Mutating a minibinder against AvrStb6

The target was AvrStb6 from Zymoseptoria tritici.

Target sequence: MHAFKLCAVFSMMAATAFAHKCKPNPPASGYCYYSPTDMRACHHYHECKTPNGACGYNNKGEMVCS

Starting binder sequence: NLEKLTSIDDLIKAGEELIKEFDELAAKQGKLSKEELIYKNQVKSHLYYLKKMKKKGKKISPQEAKSIGINFAKYKKKLIKAQNQ

In silico complex, binder last:
């Protein structure tokens, strides 16, 4: 329970090392911005839920947005 | 030139061709490398987005189209290099 309550583990794993921010684009899954002109589609299982959510690729190459 | 594609239909066609080429590469070498699988999955993410936008009758901006095209060109370059080894 205490390890789970250290939500930093979930947050750090979900938001870890991601220097990029995403923007929702319904009905699609959103975009992760590497620069104003380099927008990369979020994976449909890992949609951008809020503006400026953290995003980045996981080790499978899926764009994980939040 | 993938960087110059502006229509959603052309981008979808380009992405599907990339997937086919990755699958052909896998058949030739037994399986994709980790890096190659990563690139294939990035193409699939763009394809999902493009197909969803098309299904909704929405257009994508020139900026979005260019960004996708640049990424597709990068993946194509990696594919060509792998095919020549």
């Amino acid at each position: 329970m205490h390890a789970f309550k250290l939500c930093a583990v979930f947050s750090m794993m979900a938001a870890t090392a991601f220097a990029h921010k995403c923007k929702p684009n319904p009905p699609a899954s959103g975009y992760c911005y590497y620069s104003p002109t380099d927008m990369r589609a979020c994976h449909h299982y890992h949609e951008c839920k809020t503006p400026n959510g953290a995003c980045g690729y996981n080790n499978k190459g899926e764009m994980v947005c939040s | 030139n993938l960087e110059k594609l502006t229509s959603i239909d052309d981008l979808i066609k380009a992405g599907e061709e990339l997937i086919k080429e990755f699958d052909e590469l896998a058949a030739k070498q037994g399986k994709l490398s980790k890096e190659e699988l990563i690139y294939k999955n990035q193409v699939k993410s763009h394809l999902y987005y493009l197909k969803k936008m098309k299904k909704k009758g929405k257009k994508i901006s020139p900026q979005e189209a260019k960004s996708i095209g640049i990424n597709f060109a990068k993946y194509k370059k990696k594919l060509i290099k792998a095919q020549n080894q």

All structures and binding effects described here were predicted from computer-built interfaces, and none was measured.

1. The first mutant carried S45K, in the binder's second helix, where the serine just grazed target A41 and H43. Following this mutation, the target was predicted to be bound worse than by the starting design. The mutant could not be placed reliably on the target, so I could only infer that lysine was too long for a spot this close to the target surface.

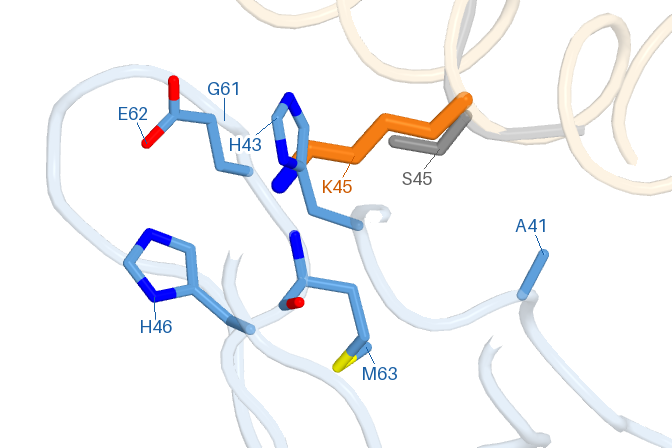
S45K laid onto the earlier pose near target A41 and H43, with the old side chain gray, the new one orange and target residues blue. Each close-up shows one of several predicted models, with close polar atoms joined by dashes; a bond that most other predictions lack is treated as absent in the text.

2. N41Y, Y48F and K74Q came together. Binder N41 had hydrogen-bonded to the backbone of target K60, Y48 had rested against target H44, and K74, in helix 3, had sat near the like-charged target R40. With all three in place, modelled binding dropped. No dependable pose emerged. Losing the asparagine's hydrogen bond may have outweighed any relief of charge repulsion, but the effects could not be separated.

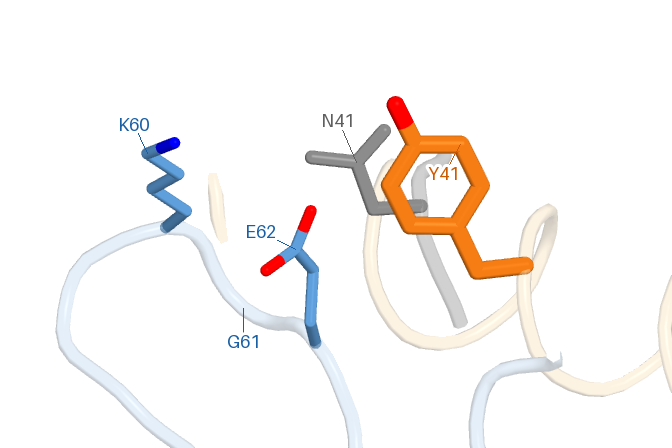
N41Y beside target K60, G61 and E62.

3. E64W replaced a helix 3 glutamate that lay against target Y31 and M39. According to the structural model, it decreased binding. The mutant's position was uncertain. Tryptophan can pair well with tyrosine and methionine, but its rigid ring perhaps did not fit where the slimmer, flexible glutamate had.

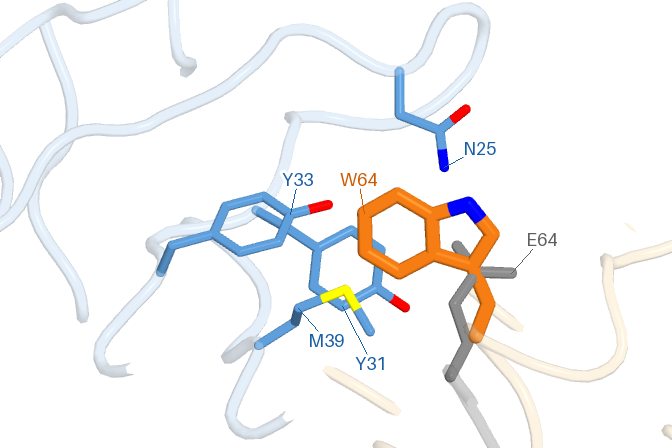
E64W with target N25, Y31, Y33 and M39.

4. Q42L put leucine in place of a helix 2 glutamine that leaned on target Y57. On the prediction, I counted it a loser for binding. There was no trustworthy pose to inspect, but leucine is of similar size and cannot hydrogen-bond through its side chain, which suggested that the amide mattered.

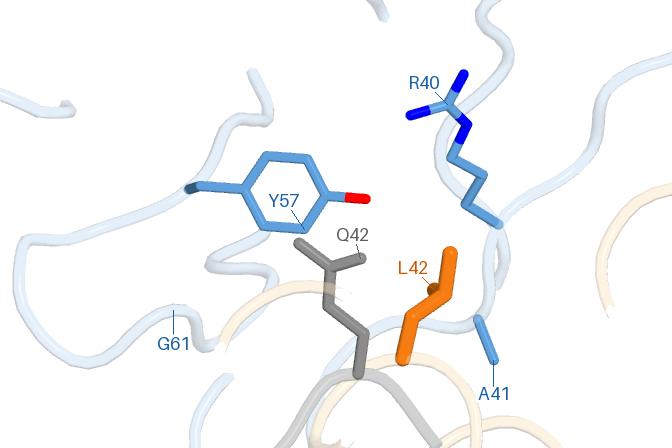
Q42L with target R40, A41, Y57 and G61.

5. I38Y, Y48L and K56V changed helix 2 residues that had touched target G61, H44 and P27, respectively. As for this combination, the binder ended up with weaker predicted binding. Its placement was unresolved. A contact with glycine lies very near the target's main chain and might leave little room for tyrosine, though either of the other mutations could have been responsible.

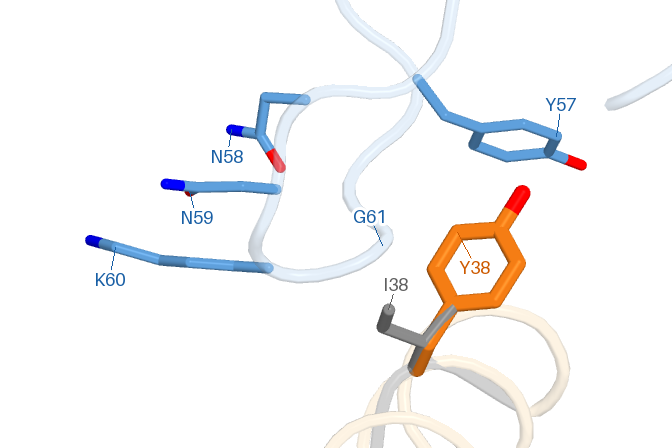
I38Y laid onto the earlier pose beside target Y57 through G61.

6. Y75F removed the hydroxyl from a helix 3 tyrosine that only brushed target Y57. After this mutation, the target was expected to be bound less well than by the starting design. The model settled on no clear arrangement, and so light an original contact did not explain the loss.

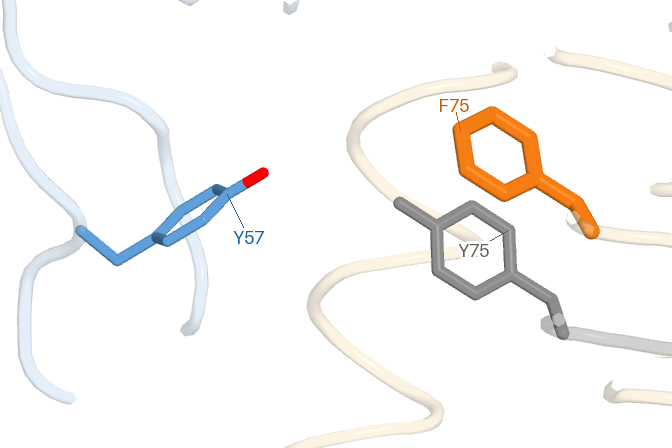
Y75F next to target Y57.

7. This mutant combined I38Y, Y48P and S67D. Binder I38 and Y48 had met target G61 and H44, while S67, in helix 3, had hydrogen-bonded to the backbone of target M39. When the set was tried, computed binding fell. The new contacts could not be read with confidence. Proline tends to break a helix, and aspartate would have brought negative charge near target D38, so there were several plausible causes.

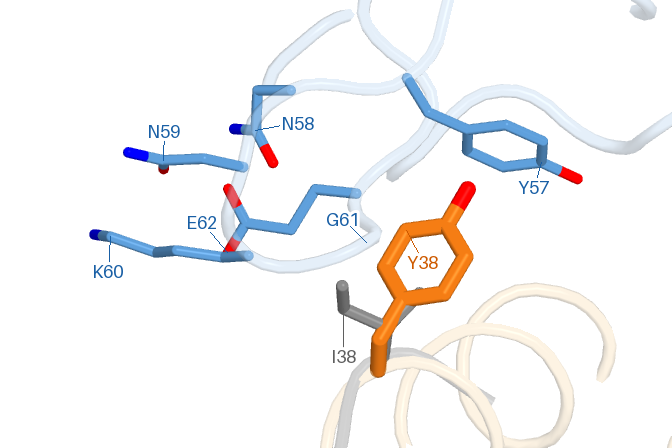
I38Y overlaid on the earlier pose, with target Y57 through E62.

8. Q42E turned the binder glutamine lying against target Y57 into an acid. The structural model indicated decreased binding, leaving the starting design as the best design so far. Again the pose was doubtful. Glutamate keeps glutamine's shape but, like leucine, has no side-chain hydrogen-bond donor, so both results pointed toward a need for the amide.

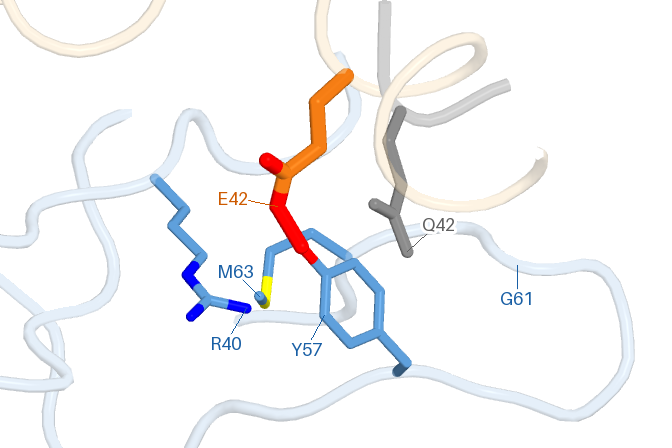
Q42E with target R40, Y57, G61 and M63.

9. K34Q, M53F and K56A were made together in helix 2. Binder K34 had scarcely reached target N59, while M53 and K56 had both lain against target P27. I called this a winner by a large predicted margin, and it became the best design so far. Q34 now hydrogen-bonded to the backbone of target N59, F53 spread over target N25, P27 and A28, and A56 only skimmed that proline. Binder K52 lost its hold on target P27, but binder Q42, S45 and Y49 gained packing on target R40, A41 and N25, respectively. The whole helix seemed to have seated better, although no single mutation could take the credit.

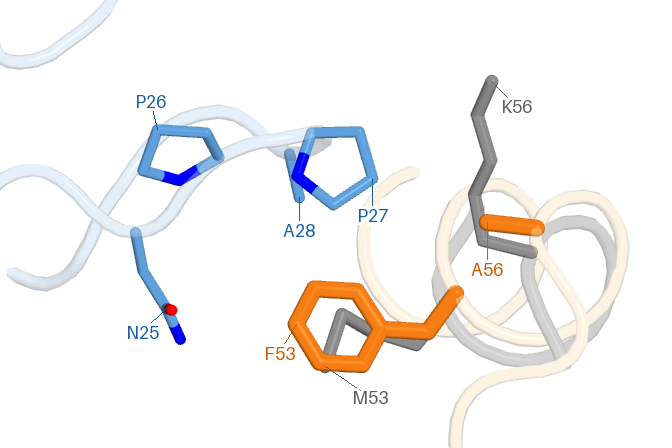
M53F and K56A beside target N25, P26, P27 and A28.

10. On that new background, H46Y altered a helix 2 histidine that packed against target R40 and A41. As for H46Y, the binder came out binding far better in the model, and the mutation was carried forward. The tyrosine kept those contacts, added packing against target M39 and hydrogen-bonded to its backbone. Its greater reach probably let the hydroxyl meet the main chain of this target strand while the ring covered the neighboring residues.

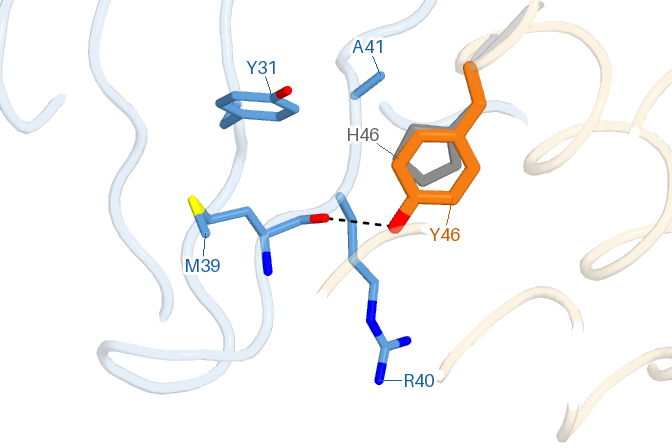
H46Y with target Y31, M39, R40 and A41.

11. Y46K exchanged that tyrosine, with its hydrogen bond and packing along target M39 to A41, for lysine. Following the exchange, the target was predicted to be bound far worse than by the best design so far. No convincing pose remained. The likely costs were losing the flat ring and placing a positive charge beside target R40.

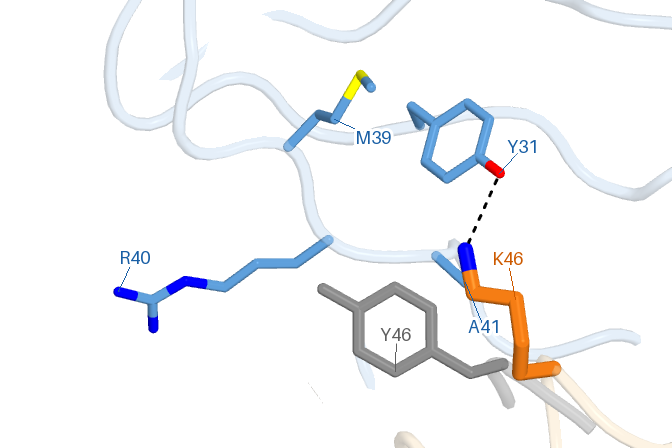
Y46K with target Y31, M39, R40 and A41.

12. Y49N came with the reversions F53M and A56K. Binder Y49 had hydrogen-bonded to target N25 and packed against it and target A28, G30, Y31 and A41. F53 had covered target N25, P27 and A28, and A56 had grazed the proline. With these mutations tried, modelled binding held about steady, and they were not kept. N49 hydrogen-bonded to target S29 and the backbone of target S29 and G30, while M53 made only faint contacts. Binder K52 and K56 returned to target P27, and binder K58 left it to hydrogen-bond with target N25 and P26. New polar contacts apparently made up for lost aromatic packing.

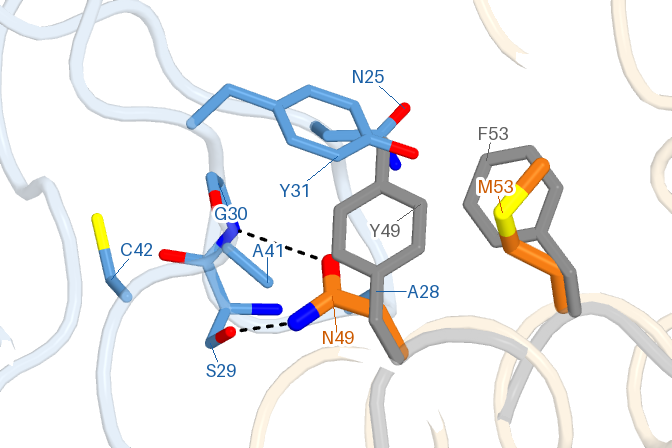
Y49N and F53M among target N25, A28, S29, G30, Y31 and A41.

13. Q63S shortened a helix 3 glutamine that by then made only glancing contact with target M39. According to the structural model, binding was essentially unaffected, and the glutamine stayed. Serine touched the methionine just as lightly, suggesting that this position contributed little.

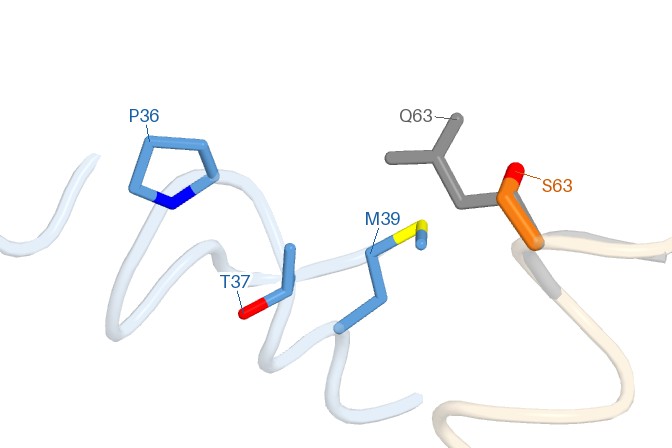
Q63S near target P36, T37 and M39.

14. L37N, S45A and N71R were combined. Binder L37 had brushed target K60 and G61, S45 had sat against target A41, and N71, in helix 3, had hydrogen-bonded to target D38. I judged this a heavy loser for predicted binding. A45 kept its packing, but N37 had no stable contact, and R71 gave up the hydrogen bond to lie against the like-charged target R40. Binder Q34, I38 and N41 lost contacts along target Y57 to G61, despite gains elsewhere around target P26 and P27. I suspected repulsion between the arginines, though N71R was never tested alone.

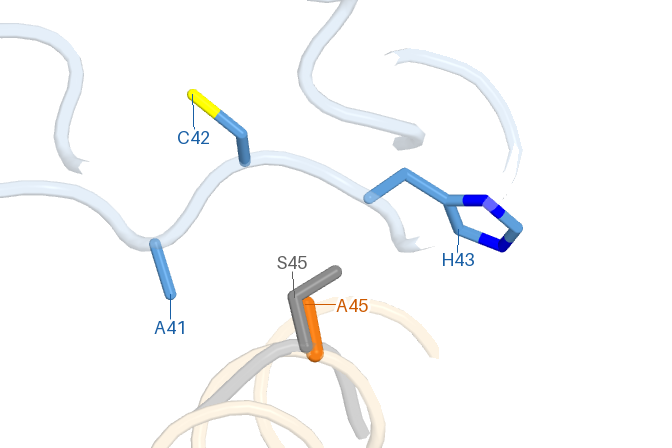
S45A with target A41, C42 and H43.

15. Y46F, F53L and Q63D came next. Binder Y46 had hydrogen-bonded to the backbone of target M39, F53 had covered the target loop around P27, and Q63 had just reached target M39. As for this trio, the binder ended up with far weaker computed binding. It had no reliable pose. Phenylalanine lacks the hydroxyl for that backbone bond, which fitted the other results at position 46, but the leucine or the new negative charge could also have contributed.

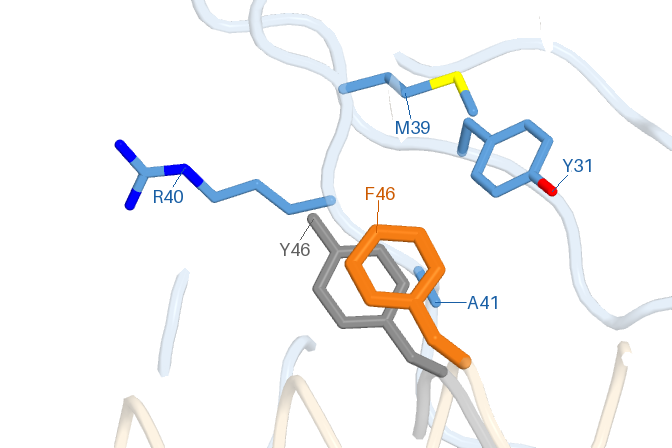
Y46F with target Y31, M39, R40 and A41.

16. S67K replaced the binder serine that hydrogen-bonded to the backbone of target T37 and M39 and packed against the methionine. With lysine there, the target was expected to be bound far worse than by the best design so far. K67 still touched both residues, but the hydrogen bonds were gone. Binder Y46 also traded packing on target M39 for target Y31, and binder Y49 lost target G30. A short hydroxyl side chain probably allowed a close approach to the main chain that lysine could not reproduce.

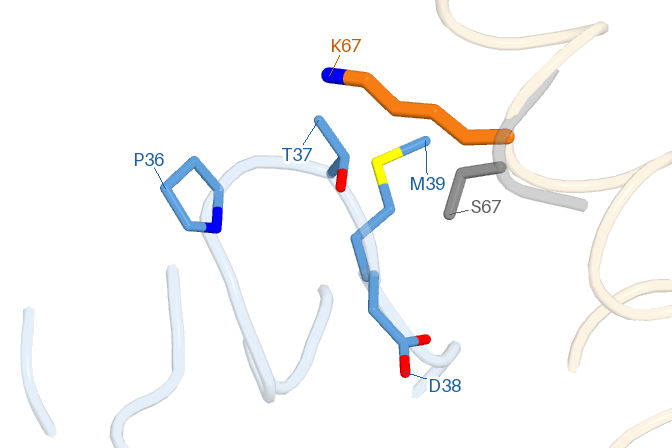
S67K beside target P36, T37, D38 and M39.

17. F53K put lysine in place of the binder ring lying over target N25, P27 and A28. When it was tried, binding held roughly level in the model, and phenylalanine was retained. The lysine hydrogen-bonded to target N25 and packed against target A28, while binder A56 settled onto target P27. This loop seemed to accept a long polar side chain about as readily as an aromatic one.

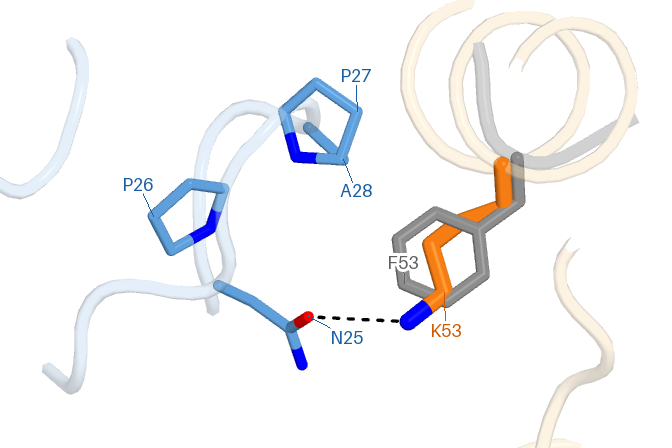
F53K with target N25, P26, P27 and A28.

18. Y49V shrank the helix 2 tyrosine that hydrogen-bonded to target N25 and also lay against target A28, G30, Y31 and A41. According to the structural model, it increased binding, and this mutant became the best design so far. Valine packed only against target A28 and Y31. Binder Y48 gained contact with target S29, A56 closed onto target P27, and K58 swapped that proline for a hydrogen bond to the backbone of target P26, although binder Y46 lost its packing on target M39. The smaller residue may have let its neighbors fit the target loop more comfortably.

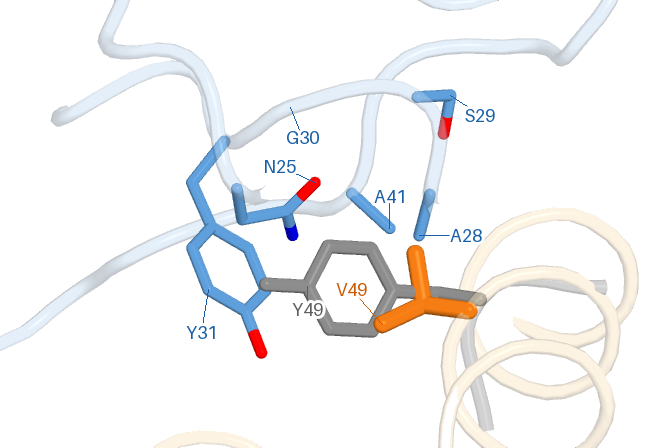
Y49V among target N25, A28, S29, G30, Y31 and A41.

The best design overall carried K34Q, H46Y, Y49V, M53F and K56A. Its interface was modelled with confidence, and it was predicted to bind far better than the starting design.

Final binder sequence: NLEKLTSIDDLIKAGEELIKEFDELAAKQGKLSQEELIYKNQVKSYLYVLKKFKKAGKKISPQEAKSIGINFAKYKKKLIKAQNQ

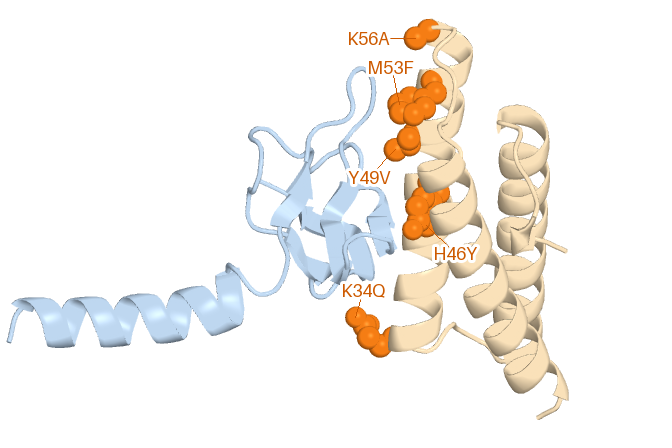
The whole final complex, with the target pale blue, the binder pale orange and the side chains that differ from the start as orange spheres.

The predictions favored a binder that hydrogen-bonded to the backbone of AvrStb6, especially around target T37 to A41. The clearest cases were tyrosine at binder position 46 and a small serine at 67, followed by glutamine at 42, which in the final model bonded to the backbone of target A41 and to target Y57. Glutamate at binder 64 suited target Y31 and M39. Binder Q34, I38 and N41 held target Y57 to G61, and binder N71 met target D38, but these positions were only ever changed in combinations.

Against the target loop beginning at N25, the models preferred compact valine to tyrosine at binder 49 and accepted phenylalanine or lysine at 53, alongside alanine at 56. They disfavored lysine at binder 45, 46 or 67, leucine or glutamate at 42, tryptophan at 64, phenylalanine at 75 and, less certainly, an arginine at 71 facing target R40.